The target was a DUF86 domain-containing protein from Rothia.

Target sequence: MKTPLPYLENALDSGHRLLGFLPPSYDEFMDSDLIQSAVCMRLHELGENLATIRRKFPEFYEMHHAPEWQYLIAMRHIISHGYR

Starting minibinder sequence: SPLTEAEINRRTLIVMQKPPKALIKKRDGIITPQEALDIIDAAVKKALGPKATAQDFWNNFVRTMDKVLDYLLDLVDIFGGGSGTRKKYRRRR

A model of the two together, with the target as the first chain:
Amino acid sequence: MKTPLPYLENALDSGHRLLGFLPPSYDEFMDSDLIQSAVCMRLHELGENLATIRRKFPEFYEMHHAPEWQYLIAMRHIISHGYR
Amino acid sequence: SPLTEAEINRRTLIVMQKPPKALIKKRDGIITPQEALDIIDAAVKKALGPKATAQDFWNNFVRTMDKVLDYLLDLVDIFGGGSGTRKKYRRRR
């Protein structure tokens, strides 16, 4: 009776917080280590929850995933390896 | 002639559906944040045309995240019994 709902909720919360951190311009994003860290952390959390849905609920994922989910899952590897 | 907004969005989704192989190569490859951004920027410029700017990419990224959030809201409403979720996230900022 496990469901993907908690992971969807986590992804939703991370995405909502991410949107709150996005500045209006690329230049502002590149000028702030603080904003970059906040955005990258939320992207990592979002990607992790989607990857968990893909792994644990593959039928749900196949039926309901959006095209953007594969990109977001791939992004978590970049963030987790490159941020030191 | 310049690309329409609809065509830019369509091409951005194509890049997202098929990420560059360098981003999805998992075996031992470690990519710095700057290298990752350069790969994404090149893929976006390939999809949007050589005249695309970093601001065009940023605007599309923000728009894409907004769309992802809206869809996640729909799924949570459908599978979570609905009441209150949209209200919790109704504010846009």

Every structure and binding effect described here was predicted by computation, and none was measured.

## Candidate 1: A54Y

The A54Y mutation was predicted to leave the binder about as able to bind the target as before. In binder helix 3, A54 rested against target Y26, and the much larger tyrosine reached no additional partner. Neighbouring binder Q55 lost its hydrogen bond to the backbone of target P24. The starting design remained the parent sequence.

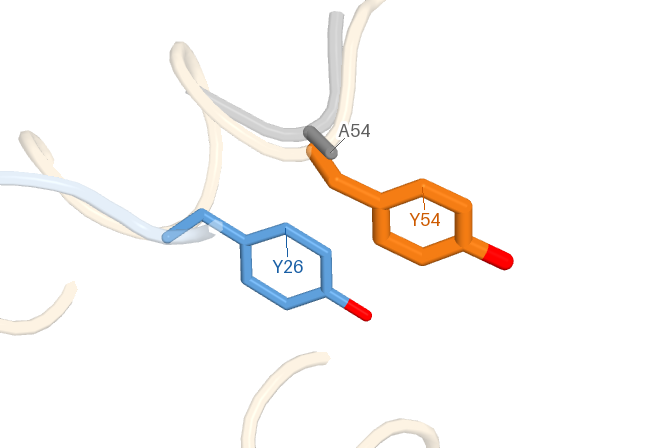
A54Y beside target Y26, with the old side chain in gray, the new one in orange and the target residue in blue. Only one of the repeated predictions is pictured each time, with dashes for its possible hydrogen bonds; the description keeps to bonds found in a majority of the models.

## Candidate 2: I31E/T64I/L75F

With I31E/T64I/L75F, the binder was expected to bind far less tightly. In the parent, loop residue I31 only grazed target H81, and T64 in helix 3 only grazed target E68, whereas L75, also in helix 3, sat against target L8 and W69.

The variant could not be placed reliably on the target, so its contacts were unknown. A rigid phenylalanine may have crowded the leucine's site, but no single mutation could be blamed. All three were dropped.

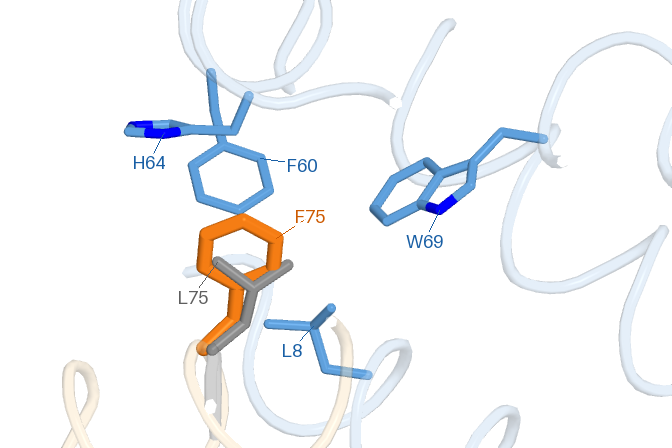
L75F with target L8, F60, H64 and W69.

## Candidate 3: Y71H

By the model's reckoning, the Y71H variant was about as good a binder as the parent sequence. Like the tyrosine, this helix 3 histidine hydrogen-bonded to the backbone of target H64 and lay against target A66 and W69. It traded packing with target H64 for H65 and added a hydrogen bond to W69.

Elsewhere, binder Q55 lost its bond to target P24, and binder M65 lost contact with target L43. Gains and losses may have cancelled, and the parent was kept.

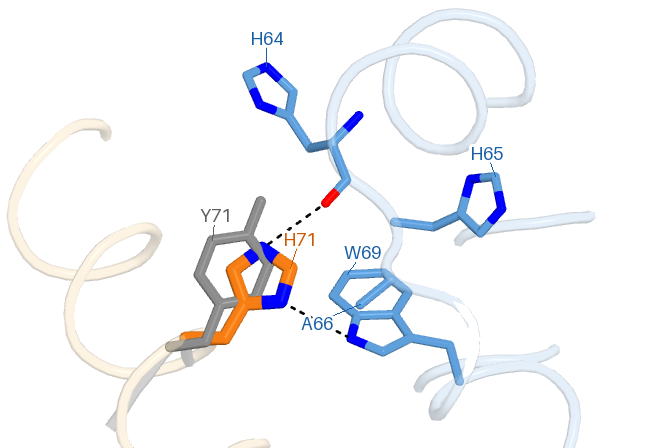
Y71H with target H64, H65, A66 and W69.

## Candidate 4: P20L

Between the parent sequence and the P20L variant, the better predicted binder was the variant. P20, in binder helix 1, had no stable contact, while leucine reached the hydrophobic target residues M75 and I79. The binder also shifted, bringing its L13, I14 and Q17 against target M75, Y71 and I78, respectively.

Leucine offers more nonpolar surface than proline and suits a helix better, and either property could have helped helix 1 engage. This variant became the parent sequence.

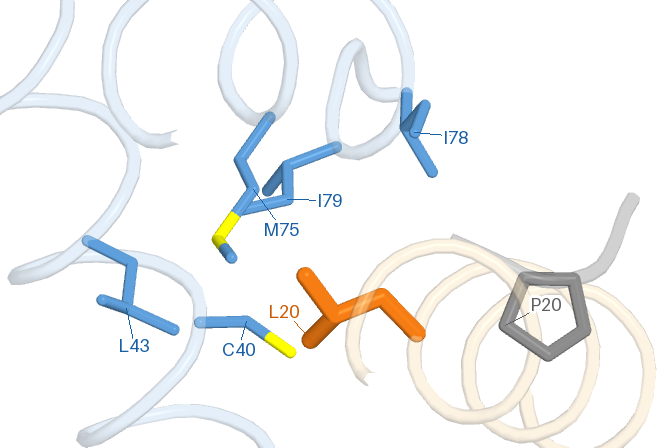
P20L with target C40, L43, M75, I78 and I79, with the old binder superimposed on the new pose.

## Candidate 5: L20P/F79H/Y89R

Once L20P/F79H/Y89R was introduced, the design became a far weaker binder in the prediction. Restoring proline removed the contacts with target M75 and I79. The pose shifted, and binder L13, I14 and K21 lost their hold on target M75, Y71 and I78. In helix 3, H79 kept the phenylalanine's contact with target F60 but not H64, and in helix 4, R89 gave up the tyrosine's contacts with target L12 and H16.

Undoing P20L probably contributed, although the share of each mutation was unresolved. The set was discarded.

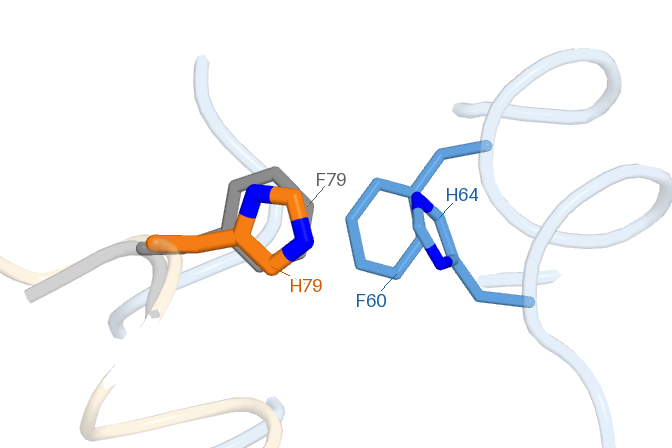
F79H beside target F60 and H64.

## Candidate 6: L75K

For the L75K variant, predicted affinity stayed roughly level with the parent sequence. The helix 3 lysine kept the leucine's contact with target L8, left target W69, and both touched and hydrogen-bonded to target H64. Nearby contacts rearranged, with binder I78 replacing binder F79 against H64. Lysine's hydrocarbon stem may have partly stood in for leucine while its tip found a polar partner. The parent retained L75.

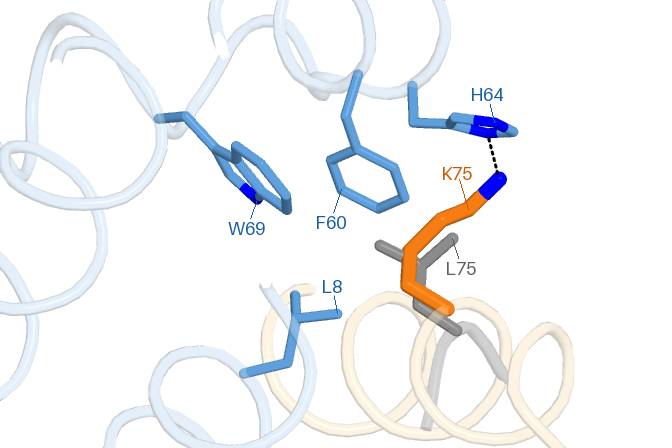
L75K with target L8, F60, H64 and W69.

## Candidate 7: Y89D

The Y89D mutation was computed to leave the binder about equally able to bind the target. Y89 in helix 4 lay against target L12 and H16, and the short, charged aspartate made no lasting contact. Losing the ring at so little cost suggested that its packing contributed little. The parent sequence was unchanged.

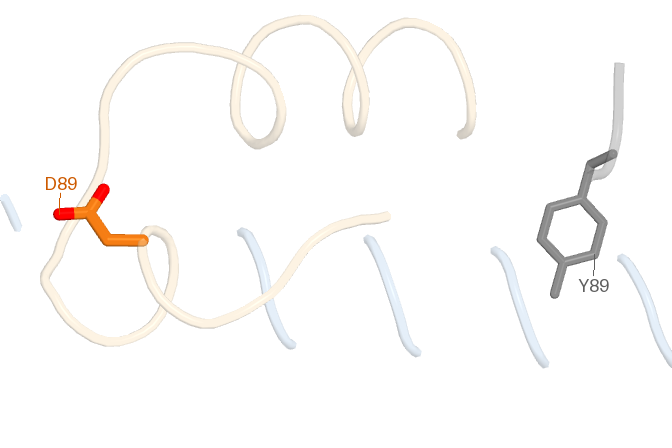
Y89D with the old binder superimposed on the new pose and no target residue near enough to be drawn.

## Candidate 8: Y89Q

With Y89Q, the binder was expected to bind about as tightly as the parent sequence. Glutamine is longer than aspartate and neutral, yet it too let go of target L12 and H16. Two different polar replacements with the same result pointed to a tolerant position, and Y89 stayed.

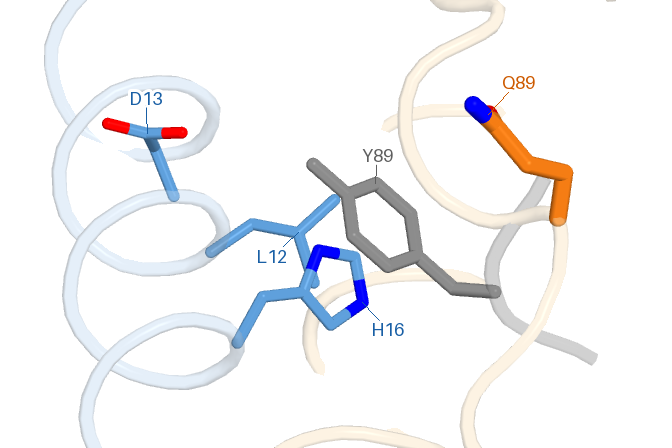
Y89Q with target L12, D13 and H16.

## Candidate 9: D28R/P33L/L37K

The D28R/P33L/L37K variant was modelled as a stronger binder than the parent sequence. Neither D28 in helix 1 nor P33 in helix 2 had held a stable contact. Afterwards, R28 brushed target H81 and G82, and L33 settled against target M30. Also in helix 2, K37 lost the leucine's contact with target Y26, kept M30 and formed a salt bridge with target D31. Binder Q55 no longer touched target S25.

Covering a methionine while pairing with the acid beside it was a plausible source of the gain, but no mutation was tested alone. All three entered the parent sequence.

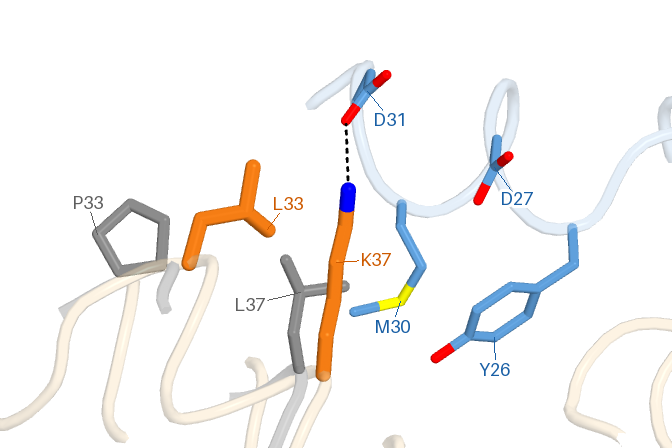
L37K and P33L with target Y26, D27, M30 and D31.

## Candidate 10: R10L/L13D/A36M

Of the parent sequence and the R10L/L13D/A36M variant, the better predicted binder was the parent. In helix 1, R10 had rested on target Y71, which L10 scarcely reached. Binder L13 had touched target E68, Y71 and M75, but D13 kept only Y71. In helix 2, M36 made fuller contact with target M30 than alanine had, while binder L23 lost that residue and binder L20 gained target I78.

An aspartate near both acidic E68 and nonpolar M75 looked like a poor match, though the other mutations could also have mattered. None was kept.

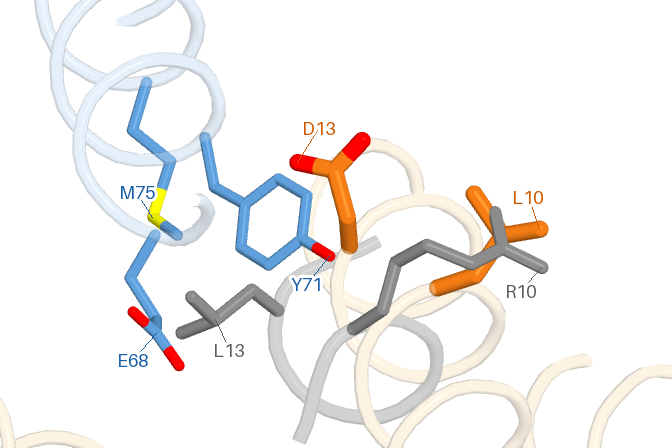
L13D and R10L with target E68, Y71 and M75.

## Candidate 11: V76A

Once V76A was introduced, predicted binding became neither appreciably tighter nor weaker. V76 in helix 3 contacted target L8, E9 and L12, whereas alanine only skimmed target L5 and L12. Binder L75 gained contact with target H64, and binder I24 lost target Y83. The contacts did not explain why the thinner packing cost so little. Valine was retained.

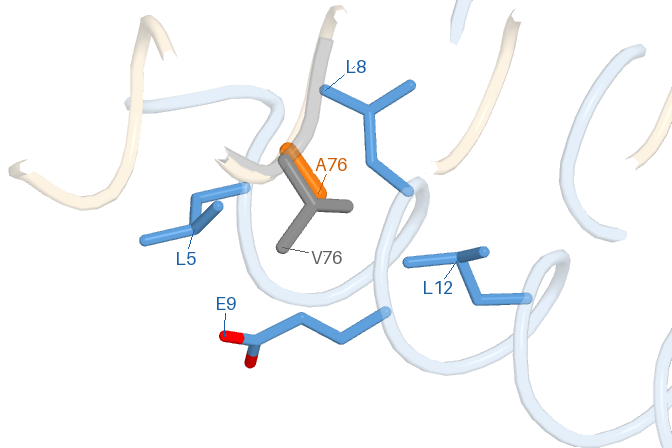
V76A with target L5, L8, E9 and L12.

## Candidate 12: Y89R

For the Y89R variant, computed affinity stayed near that of the parent sequence. Arginine replaced the tyrosine's packing against target L12 and H16 with a glancing contact to H16. Its harmlessness here, albeit in a newer parent, suggested that the loss in candidate 5 came mainly from the other mutations. It was not adopted.

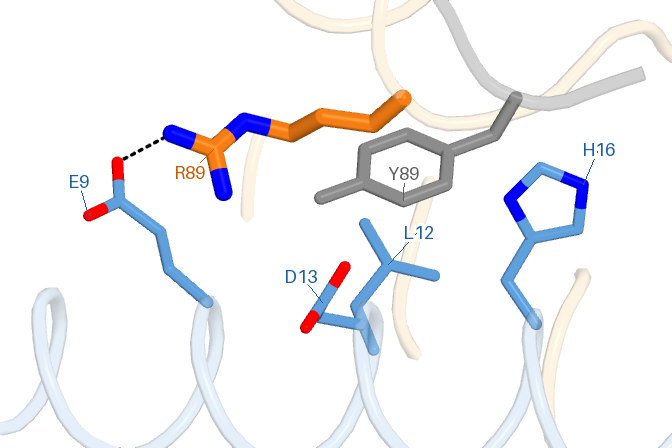
Y89R with target E9, L12, D13 and H16.

## Candidate 13: A54L

The A54L mutation was predicted to leave the binder's hold on the target about the same. Leucine met target Y26, as alanine and tyrosine had, and binder Q55 regained contact with target S25. Extra nonpolar bulk at this helix 3 position apparently added little, so the parent kept alanine.

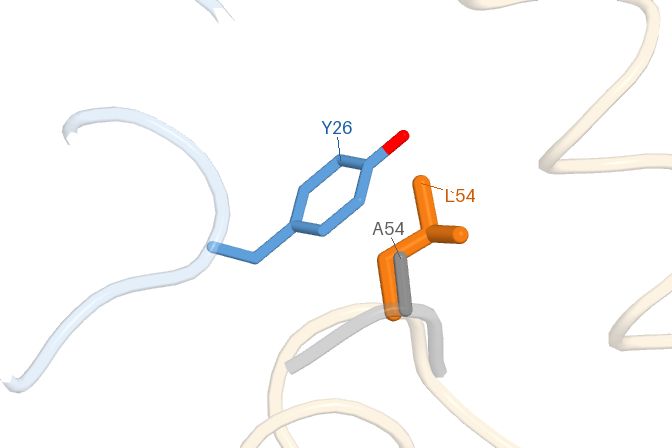
A54L beside target Y26.

## Candidate 14: P19L

With P19L, the binder was expected to bind more tightly. P19 in helix 1 had no consistent partner, while leucine nestled against target F29 and M30. Binder Q17 gained a hydrogen bond to the backbone of target Y71 and contact with target M75, and binder L20 reached target L43, although binder I40 lost target M30.

As at position 20, leucine probably both covered hydrophobic surface and let helix 1 sit better. This variant became the parent sequence.

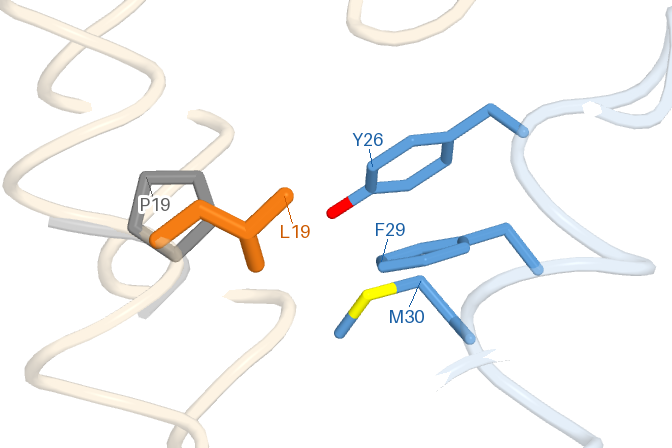
P19L with target Y26, F29 and M30.

## Candidate 15: R10K/I40V/N59R

In the model's estimate, the R10K/I40V/N59R variant was about as good a binder as the parent sequence. K10 in helix 1 preserved the contact with target Y71, and V40 in helix 2 preserved that with target Y26, as might be expected of conservative changes. In helix 3, N59 had only grazed target P24, and R59 found no stable partner. The set was not carried forward.

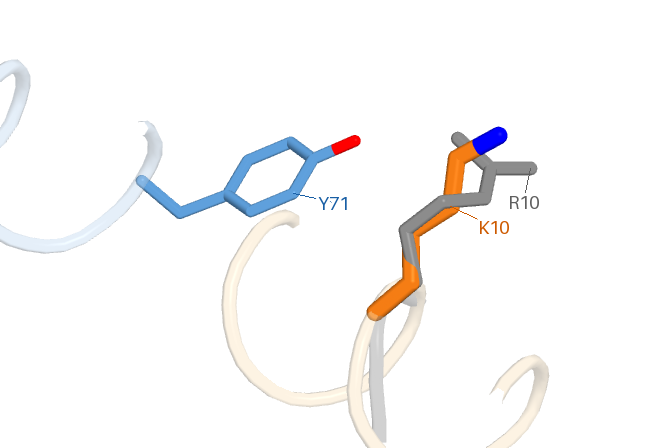
R10K beside target Y71.

## Candidate 16: K88L

Between the parent sequence and the K88L variant, neither was clearly the better predicted binder. K88 in helix 4 lightly touched target H16, and leucine made no persistent contact. A hydrophobic side chain presumably had nothing to cover at this edge of the interface. The parent kept lysine.

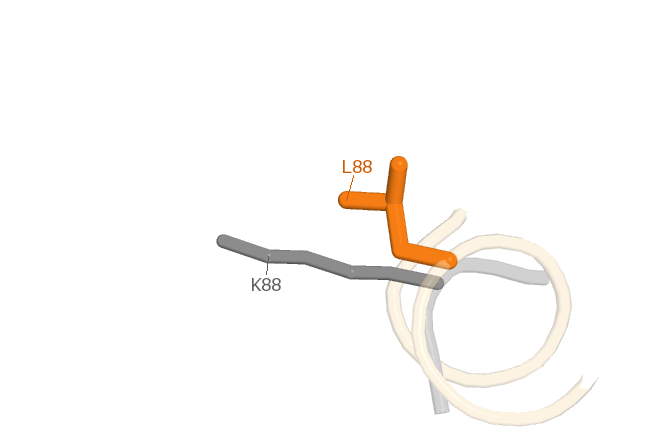
K88L, with no target residue near enough to be drawn.

## Candidate 17: Q17V

Once Q17V was introduced, modelled binding was essentially unchanged. Valine kept the helix 1 glutamine's contacts with target M75 and I78 but could not make its hydrogen bond to the backbone of target Y71. That bond may have been worth little, since polar groups must give up bonds to water to form one. Q17 was retained.

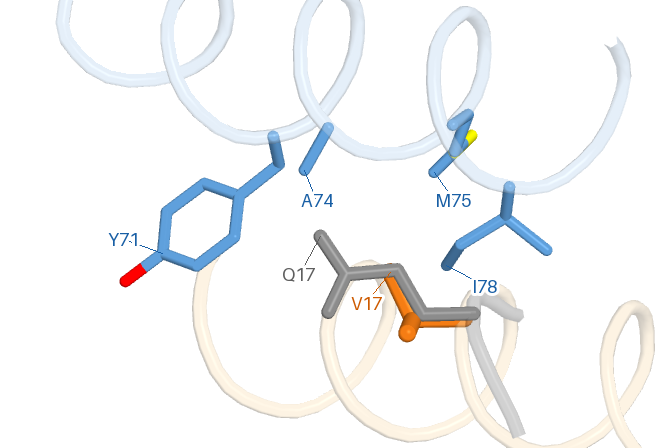
Q17V with target Y71, A74, M75 and I78.

## Candidate 18: A54R

For the A54R variant, predicted affinity stayed about level with the parent sequence. Arginine lay against target Y26, like every other residue tried there, while binder M65 lost contact with target L22. Position 54 appeared indifferent to both added size and positive charge, and the mutation was not kept.

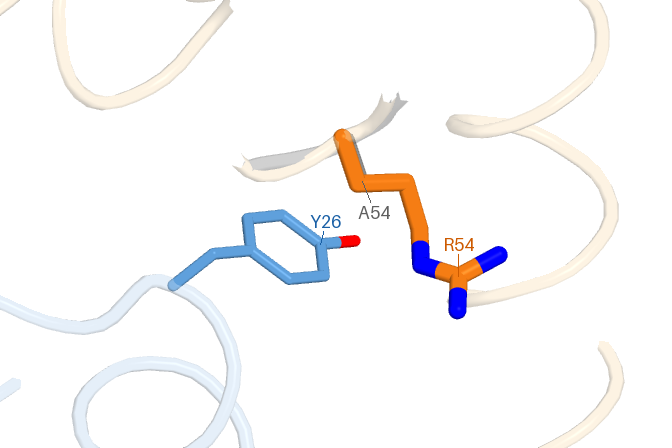
A54R beside target Y26.

## The final design and what the predictions favored

The best design was candidate 14, which carried P19L/P20L/D28R/P33L/L37K and was predicted to bind far better than the starting design.

Final sequence: SPLTEAEINRRTLIVMQKLLKALIKKRRGIITLQEAKDIIDAAVKKALGPKATAQDFWNNFVRTMDKVLDYLLDLVDIFGGGSGTRKKYRRRR

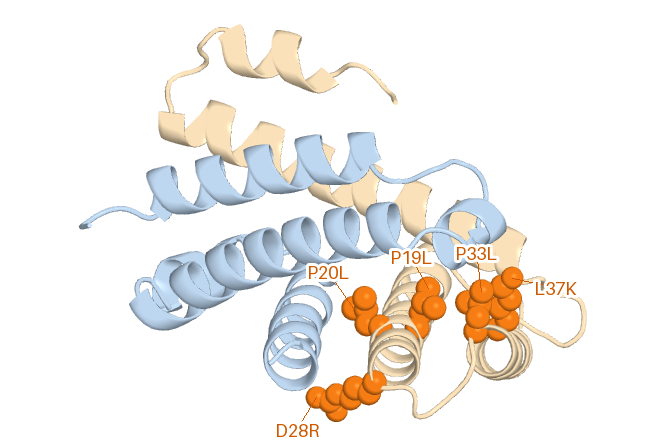
The whole final complex, with the target in pale blue, the binder in pale orange and the side chains that differ from the start as orange spheres.

The predictions favored a broad, largely hydrophobic interface. Along binder helix 3, W58 lay among target L22, P23, S25, Y26 and F29, while binder M65, V68, L69 and L72 covered a leucine-rich surface that included target L12, L18, L19 and L72. These binder positions were never mutated, so the case for keeping them nonpolar rested on contacts alone.

The clearest preference was for leucine over proline at binder positions 19 and 20, facing target F29 and M30 in one case and L43, M75 and I79 in the other. Binder R28, L33 and K37 were favored as a group. In the final complex they supplied a hydrogen bond to the backbone of target G82, nonpolar cover for target M30 and a positive charge opposite target D31. Binder positions 54 and 89 tolerated varied side chains, and single changes at 17, 71, 75, 76 and 88 made little difference.

The predictions argued against proline at 19 or 20, and against the combinations I31E/T64I/L75F, L20P/F79H/Y89R and R10L/L13D/A36M. Less certainly, they favored keeping binder position 13 nonpolar beside target E68 and M75. Overall, they favored hydrophobic side chains that reached new nonpolar partners on the target, and gave no reward for more bulk against an existing partner such as target Y26.